Engineer: The target is an archaeal protein containing an iron-dependent repressor metal-binding and dimerisation domain, possibly just that domain: MNDIDYKVLKIIYRNDSKAKIKLIQQKLNQYGYENVPYSTIDSCIERLNEQNLVVWEKYHPIELTAKGENYAKELIRHTQLLEVLLYKELDLTTEEAHNESEKFNLLFSCKTINKICEKYDHPEQCPCGEEILNSSNCFCQKEFSE

The starting design is a 93-residue minibinder: NSEESASDKLMSIYEDAKELLKELAALAGEEVDEEELEAMERAARRGDKRRFAIYLFELLARYLQAIRQRGGDADDDEIQEQRWRILRRLIAA

Here is the predicted structure of the unmutated complex.
Amino acid sequence: MNDIDYKVLKIIYRNDSKAKIKLIQQKLNQYGYENVPYSTIDSCIERLNEQNLVVWEKYHPIELTAKGENYAKELIRHTQLLEVLLYKELDLTTEEAHNESEKFNLLFSCKTINKICEKYDHPEQCPCGEEILNSSNCFCQKEFSE
Amino acid sequence: NSEESASDKLMSIYEDAKELLKELAALAGEEVDEEELEAMERAARRGDKRRFAIYLFELLARYLQAIRQRGGDADDDEIQEQRWRILRRLIAA
């Protein structure tokens, strides 16, 4: 998967797992992908479809599969916990921490991400105020029993 | 007094980070970006932990992403441990 593919996946997820190509194009500006041709977005959707992360029919919104939703949640969780580390320990602003974390696209393992979660006593929110997500393969390991 | 300064700590971390980044660049089939390394070194010499961290993360993301695109294993356990070790030292500085 290319960097733009990860960003498209997150854009669809954040739009209730359903998005039209025009909205995807508009939101890609936030990641520095300005005025991306629809043909480039079509290629991203084809790559995501080949991995069973989305379903798409021409003239219909792109929709995440259950696998695609879970993959997006894992990707966002990794970004969020890296933000916590960078913000709390390395004196980055919330914007700086977000920008740096967005570059990794699952380049850290779930094991490493969960070490960060443990280090900060299972944070519930990232510095941006968003709730930290869980995926089936990467989730908070906080115990709930007495 | 033998207590290490912020600049001395960051310079020690820089030397280890430089060697890791050169290894990652080689695995990515690239030459390490000398201009960015020099900027990282300048931040370390000034004791500027924030700028040092930004440069380090930018280069890590660049080379790890390039390794993945070439079909390499950016998630290799040894590489992950080296990254975590450098981060722990940076946090303690």

How does it sit?

Analyst: It binds through helices 3 and 4 in the model. Binder F57, L64 and L87 meet a hydrophobic patch that includes target L86, L90, F104, L107 and F108. Around it, binder R50, E58 and E81 form salt bridges with target E96, K103 and K115. All structures and changes in binding here are computed, with nothing measured experimentally.

Engineer: What does R50A, on helix 3, do?

Analyst: Predicted affinity increases, making this the working design. The salt bridge to target E96 disappears, and alanine only grazes target L90. The pose shifts, however, and binder F57 reaches target L107 and F108. That hydrophobic packing may be worth more than the ion pair.

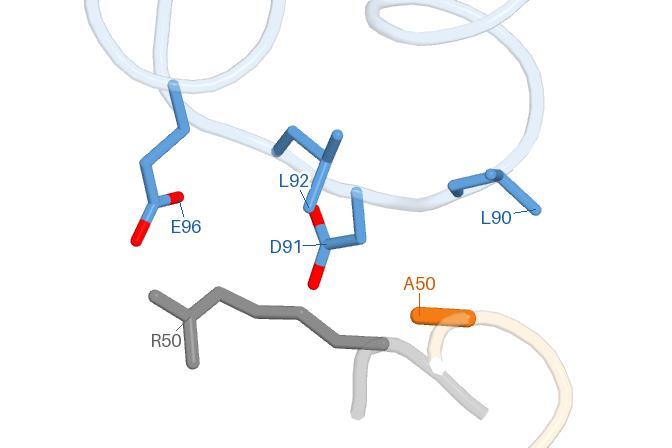
R50A near target L90, D91, L92 and E96, with the old side chain gray, the new one orange and target residues blue. Each close-up shows one of several predicted models, with close polar atoms joined by dashes; the description keeps to bonds found in a majority of the models.

Engineer: And D75A, in the binder's loop?

Analyst: Predicted affinity decreases sharply. The aspartate has no steady target contact, yet with alanine the binder cannot be placed confidently. The contacts don't explain it.

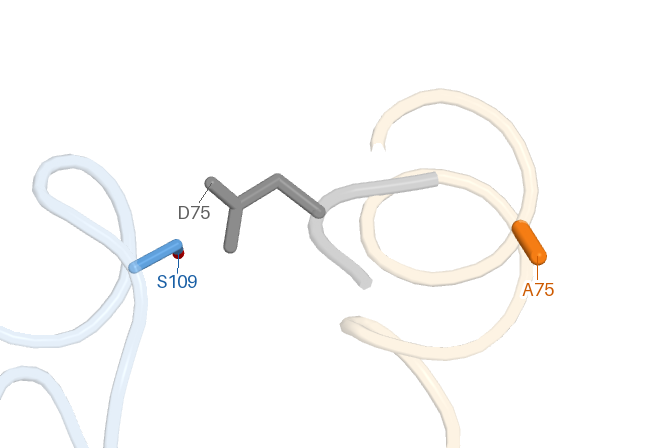
D75A laid onto the working design's pose, near target S109.

Engineer: What about F57W?

Analyst: It brings a large decrease in predicted affinity. Phenylalanine nestles among target L86, F104, L107 and F108, whereas tryptophan yields no reliable pose. The bigger ring probably doesn't fit.

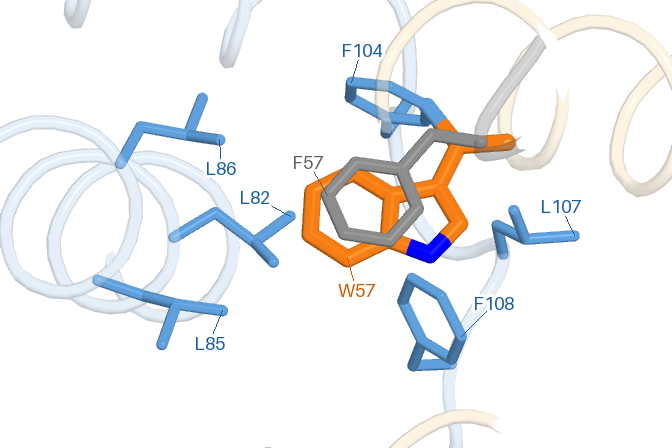
F57W among target L82, L85, L86, F104, L107 and F108.

Engineer: How does R68W, further along helix 3, fare?

Analyst: Predicted affinity decreases. Arginine hydrogen-bonds to the backbone of target L106, while tryptophan only rests against that residue, apparently an inadequate replacement.

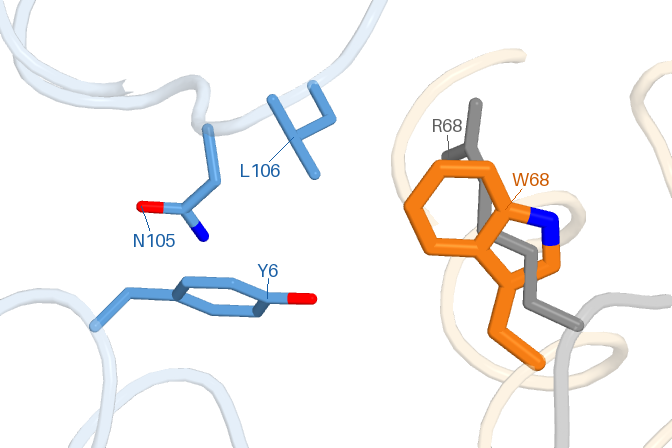
R68W beside target Y6, N105 and L106.

Engineer: And R68I?

Analyst: Predicted affinity decreases steeply, and the placement becomes uncertain. Isoleucine's side chain cannot donate the hydrogen bond to target L106, and may be too short to offer even tryptophan's packing.

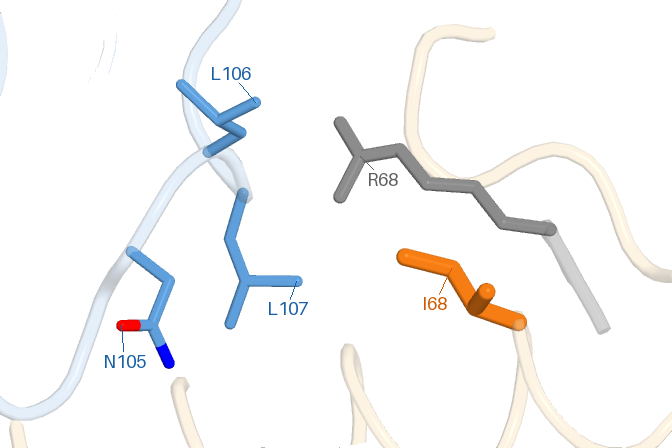
R68I beside target N105, L106 and L107.

Engineer: The next candidate is I54V/L64V.

Analyst: There is a decrease in predicted affinity. The valines still touch target E100 and L107 respectively, and binder R68 gains a hydrogen bond to the target N105 backbone. But binder F57 loses target L107, E58 loses target F104, and Q80 loses its bond to target S109. Shorter side chains may loosen the fit, though neither substitution can be blamed individually.

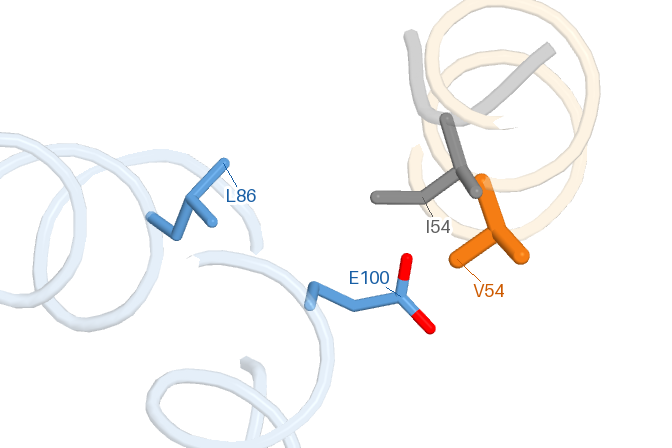
I54V near target L86 and E100.

Engineer: What happens with A61Q?

Analyst: Predicted affinity increases greatly, and this becomes the working design. Alanine merely packs against target F104. Glutamine keeps that contact and hydrogen-bonds to the backbone of target K103 and N105, while binder R83 gains packing on target F108. The amide seems to have the reach to engage the exposed backbone here.

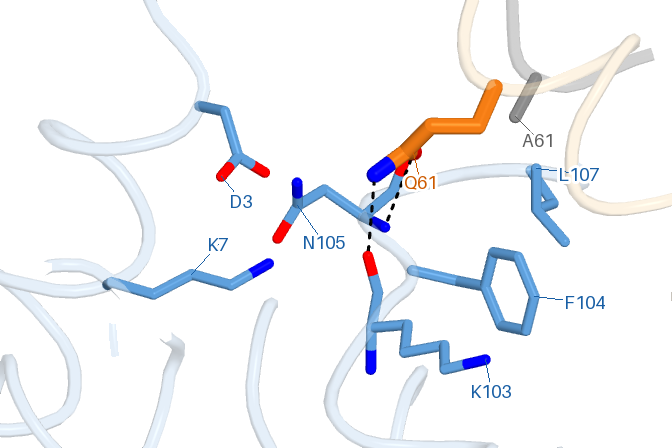
A61Q with target D3, K7, K103, F104, N105 and L107.

Engineer: And F57Q?

Analyst: Predicted affinity decreases heavily. Phenylalanine now contacts target L82 as well as L86, F104, L107 and F108, but glutamine gives no dependable pose. Taken with tryptophan, this suggests a pocket that needs both hydrophobicity and a particular size.

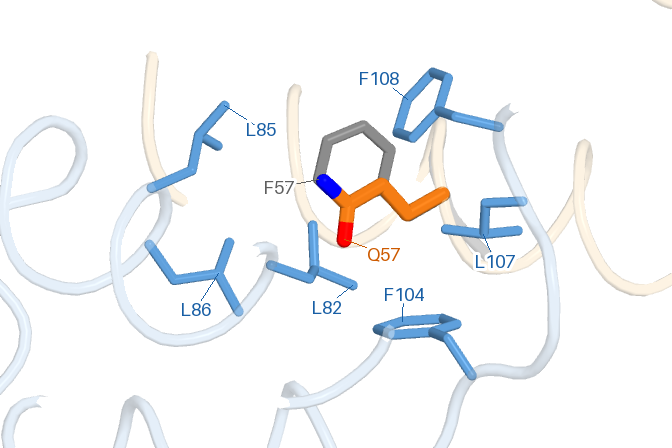
F57Q laid onto the working design's pose, among target L82, L85, L86, F104, L107 and F108.

Engineer: What about E58D/L64F?

Analyst: The pair causes a large decrease in predicted affinity. The shorter aspartate loses the salt bridge to target K103 and hardly reaches target F104. Phenylalanine touches target L107, as leucine does, but binder Q61 loses its bond to target N105, and L87 loses target I116. The ring might be displacing its neighbors, though the two effects can't be separated.

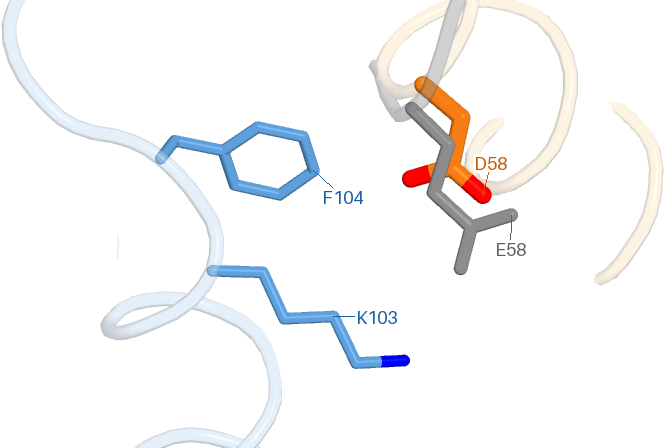
E58D beside target K103 and F104.

Engineer: Next is L60Q/D75F.

Analyst: Predicted affinity increases markedly, so both join the working design. Position 60 only brushes target L107 either way. F75 packs against target L107, F108 and S109, where aspartate makes no lasting contact. Binder E81 gains a salt bridge to target K115, although K49 loses one to target E89, and the Q61 and Q80 hydrogen bonds to target K103 and S109 disappear. The ring's added coverage is a plausible cause, but neither substitution appears alone.

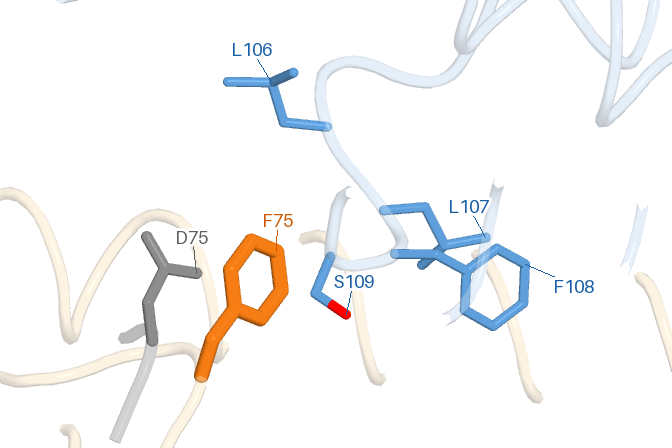
D75F beside target L106, L107, F108 and S109.

Engineer: What does the reversal A50R do now?

Analyst: Predicted affinity is essentially unchanged, so alanine stays. Rather than just grazing target L90, arginine hydrogen-bonds to the backbone of L90 and D91 and packs on target L92. Binder E58 loses its salt bridge to target K103, perhaps offsetting that. Alanine's earlier advantage seems to depend on its surroundings.

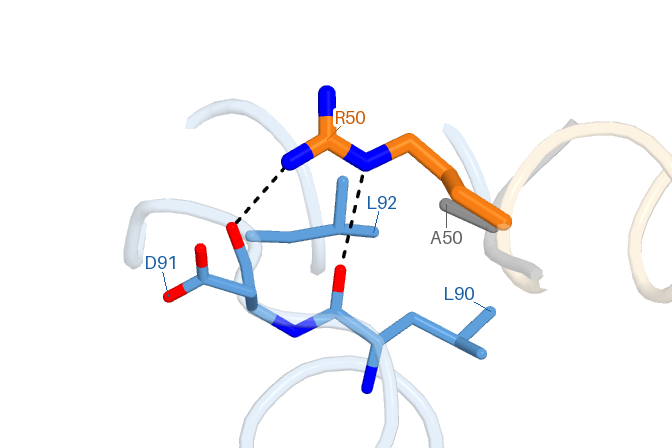
A50R beside target L90, D91 and L92.

Engineer: And I54L?

Analyst: Predicted affinity holds about level, and isoleucine stays. Leucine keeps the contact with target E100 and adds target L90, while the bridge from binder E58 to target K103 again goes.

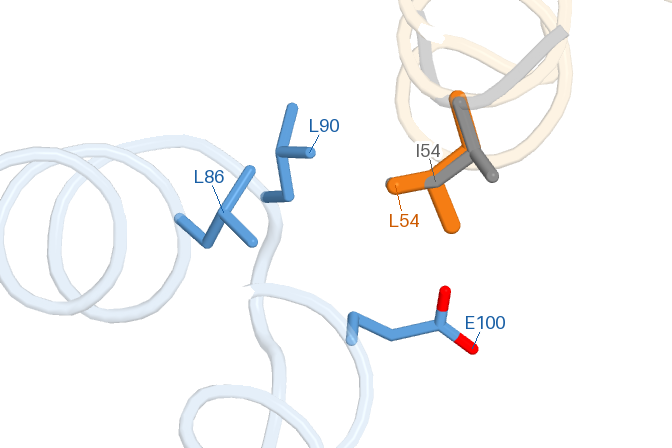
I54L near target L86, L90 and E100.

Engineer: What about both, A50R/I54L?

Analyst: Together they decrease predicted affinity substantially. R50 packs on target L92 without the backbone bonds, and L54 touches only target E100. Binder R68 gains contacts with target Y6, N105 and L107, but F57 loses target L107 and F108, and E58 loses target F104. Two individually tolerated substitutions appear to combine to unseat F57.

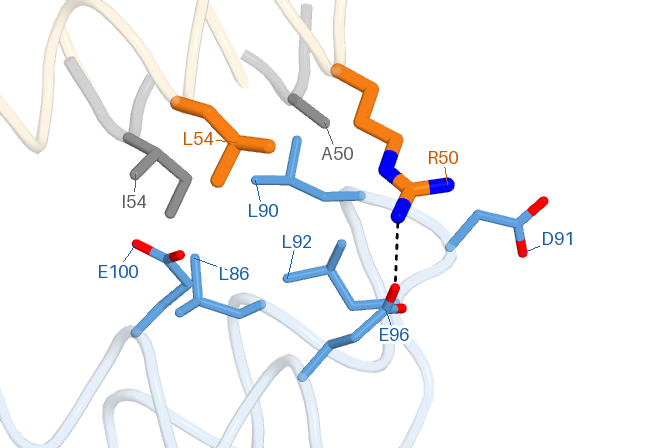
A50R/I54L with target L86, L90, D91, L92, E96 and E100.

Engineer: How does E58A/Q80D fare?

Analyst: Predicted affinity barely moves, and the pair isn't kept. Alanine gives up the bridge to target K103 and most contact with target F104, but also removes a negative charge near target E100. On helix 4, D80 hydrogen-bonds to target S109, which glutamine scarcely reaches, while binder R83 loses packing on target F108. These changes may cancel.

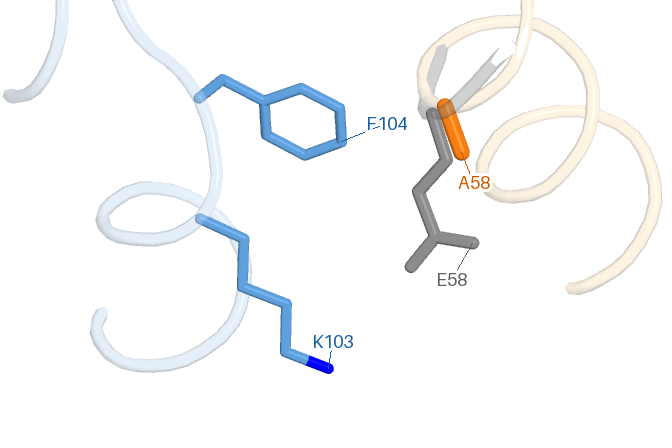
E58A beside target K103 and F104.

Engineer: And Q61E/L87Q?

Analyst: Predicted affinity decreases drastically, with no trustworthy pose. Q61 packs on target F104 and N105 and bonds to the N105 backbone, and glutamate lacks its amide donor. L87 lies against target L85 and F108, a hydrophobic setting for glutamine. Either could be responsible.

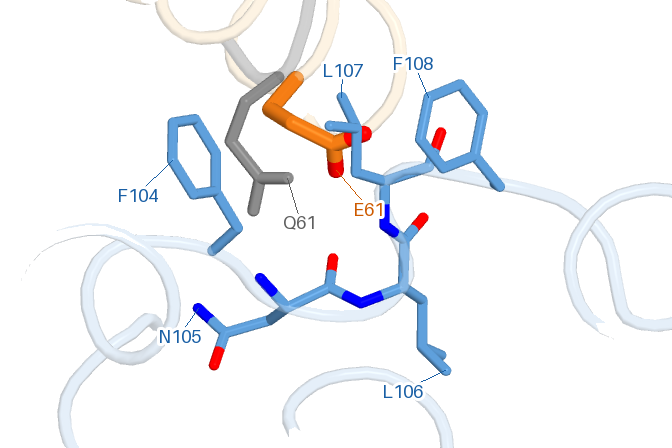
Q61E laid onto the working design's pose, near target F104, N105, L106, L107 and F108.

Engineer: What about L87I?

Analyst: Predicted affinity stays much the same, and leucine remains. Isoleucine keeps target F108 but loses target L85, while binder W84 picks up target I116. The site seems to accept either aliphatic shape.

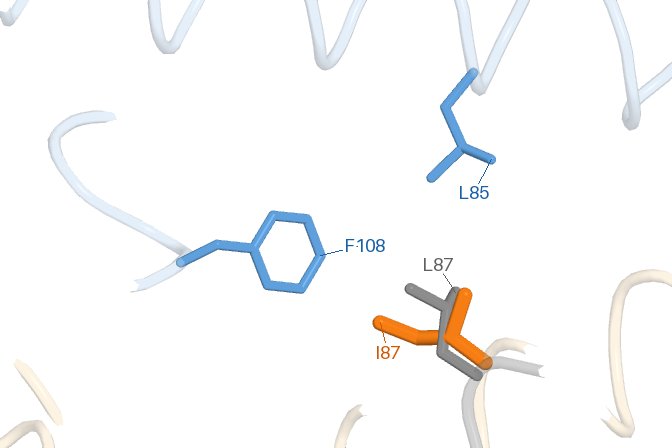
L87I beside target L85 and F108.

Engineer: And I91N, near the end of helix 4?

Analyst: A large decrease in predicted affinity follows. Isoleucine packs against target L85, E89 and K119, whereas asparagine leaves the pose unresolved. Although two of those partners are charged, their side chains have nonpolar stretches that probably favor a hydrophobic neighbor.

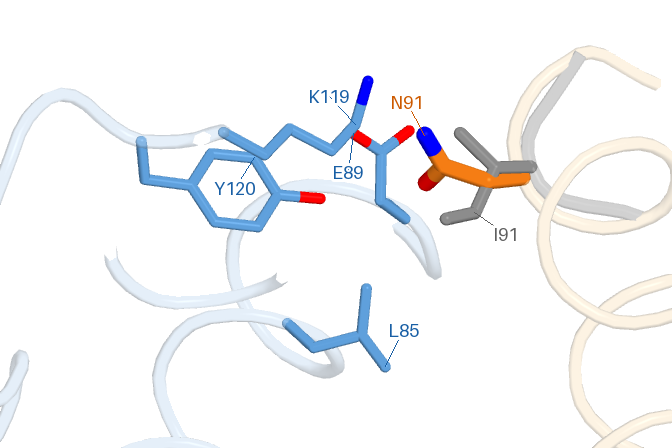
I91N laid onto the working design's pose, near target L85, E89, K119 and Y120.

Engineer: Which design is best overall?

Analyst: The one carrying R50A/L60Q/A61Q/D75F, with a confidently modelled interface and far higher predicted affinity than the start: NSEESASDKLMSIYEDAKELLKELAALAGEEVDEEELEAMERAARRGDKARFAIYLFELQQRYLQAIRQRGGDAFDDEIQEQRWRILRRLIAA

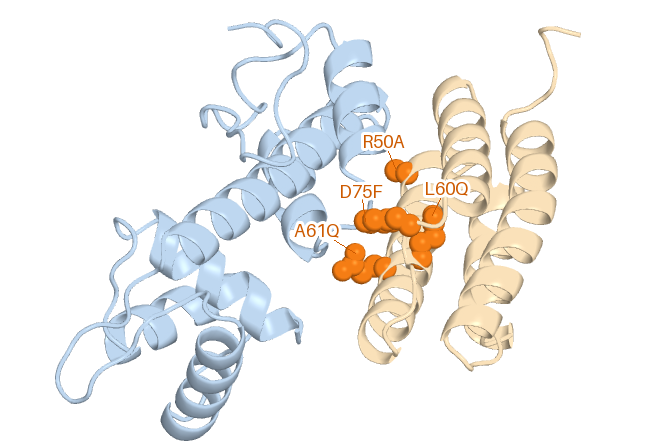
The final complex, with the target pale blue, the binder pale orange and side chains that differ from the start as orange spheres.

Engineer: So what does this target want from a binder?

Analyst: The predictions favor a hydrophobic center with hydrogen bonds along its edge. Binder F57 fills the pocket formed by target L86, F104, L107 and F108, supported by L64, leucine or isoleucine at 87, and I91. Binder Q61 and R68 supply long donors to the backbone of target N105 and L106. Binder F75, favored alongside Q60, extends coverage over target L107, F108 and S109. The salt bridges to target E96 and K103 look more dispensable.

The predictions argue against a larger or polar residue at binder position 57, asparagine at 91, tryptophan or isoleucine at 68, and alanine at 75. They also disfavor the pairs I54V/L64V, E58D/L64F and Q61E/L87Q, and combining R50 with L54, even though each of those two is tolerated alone.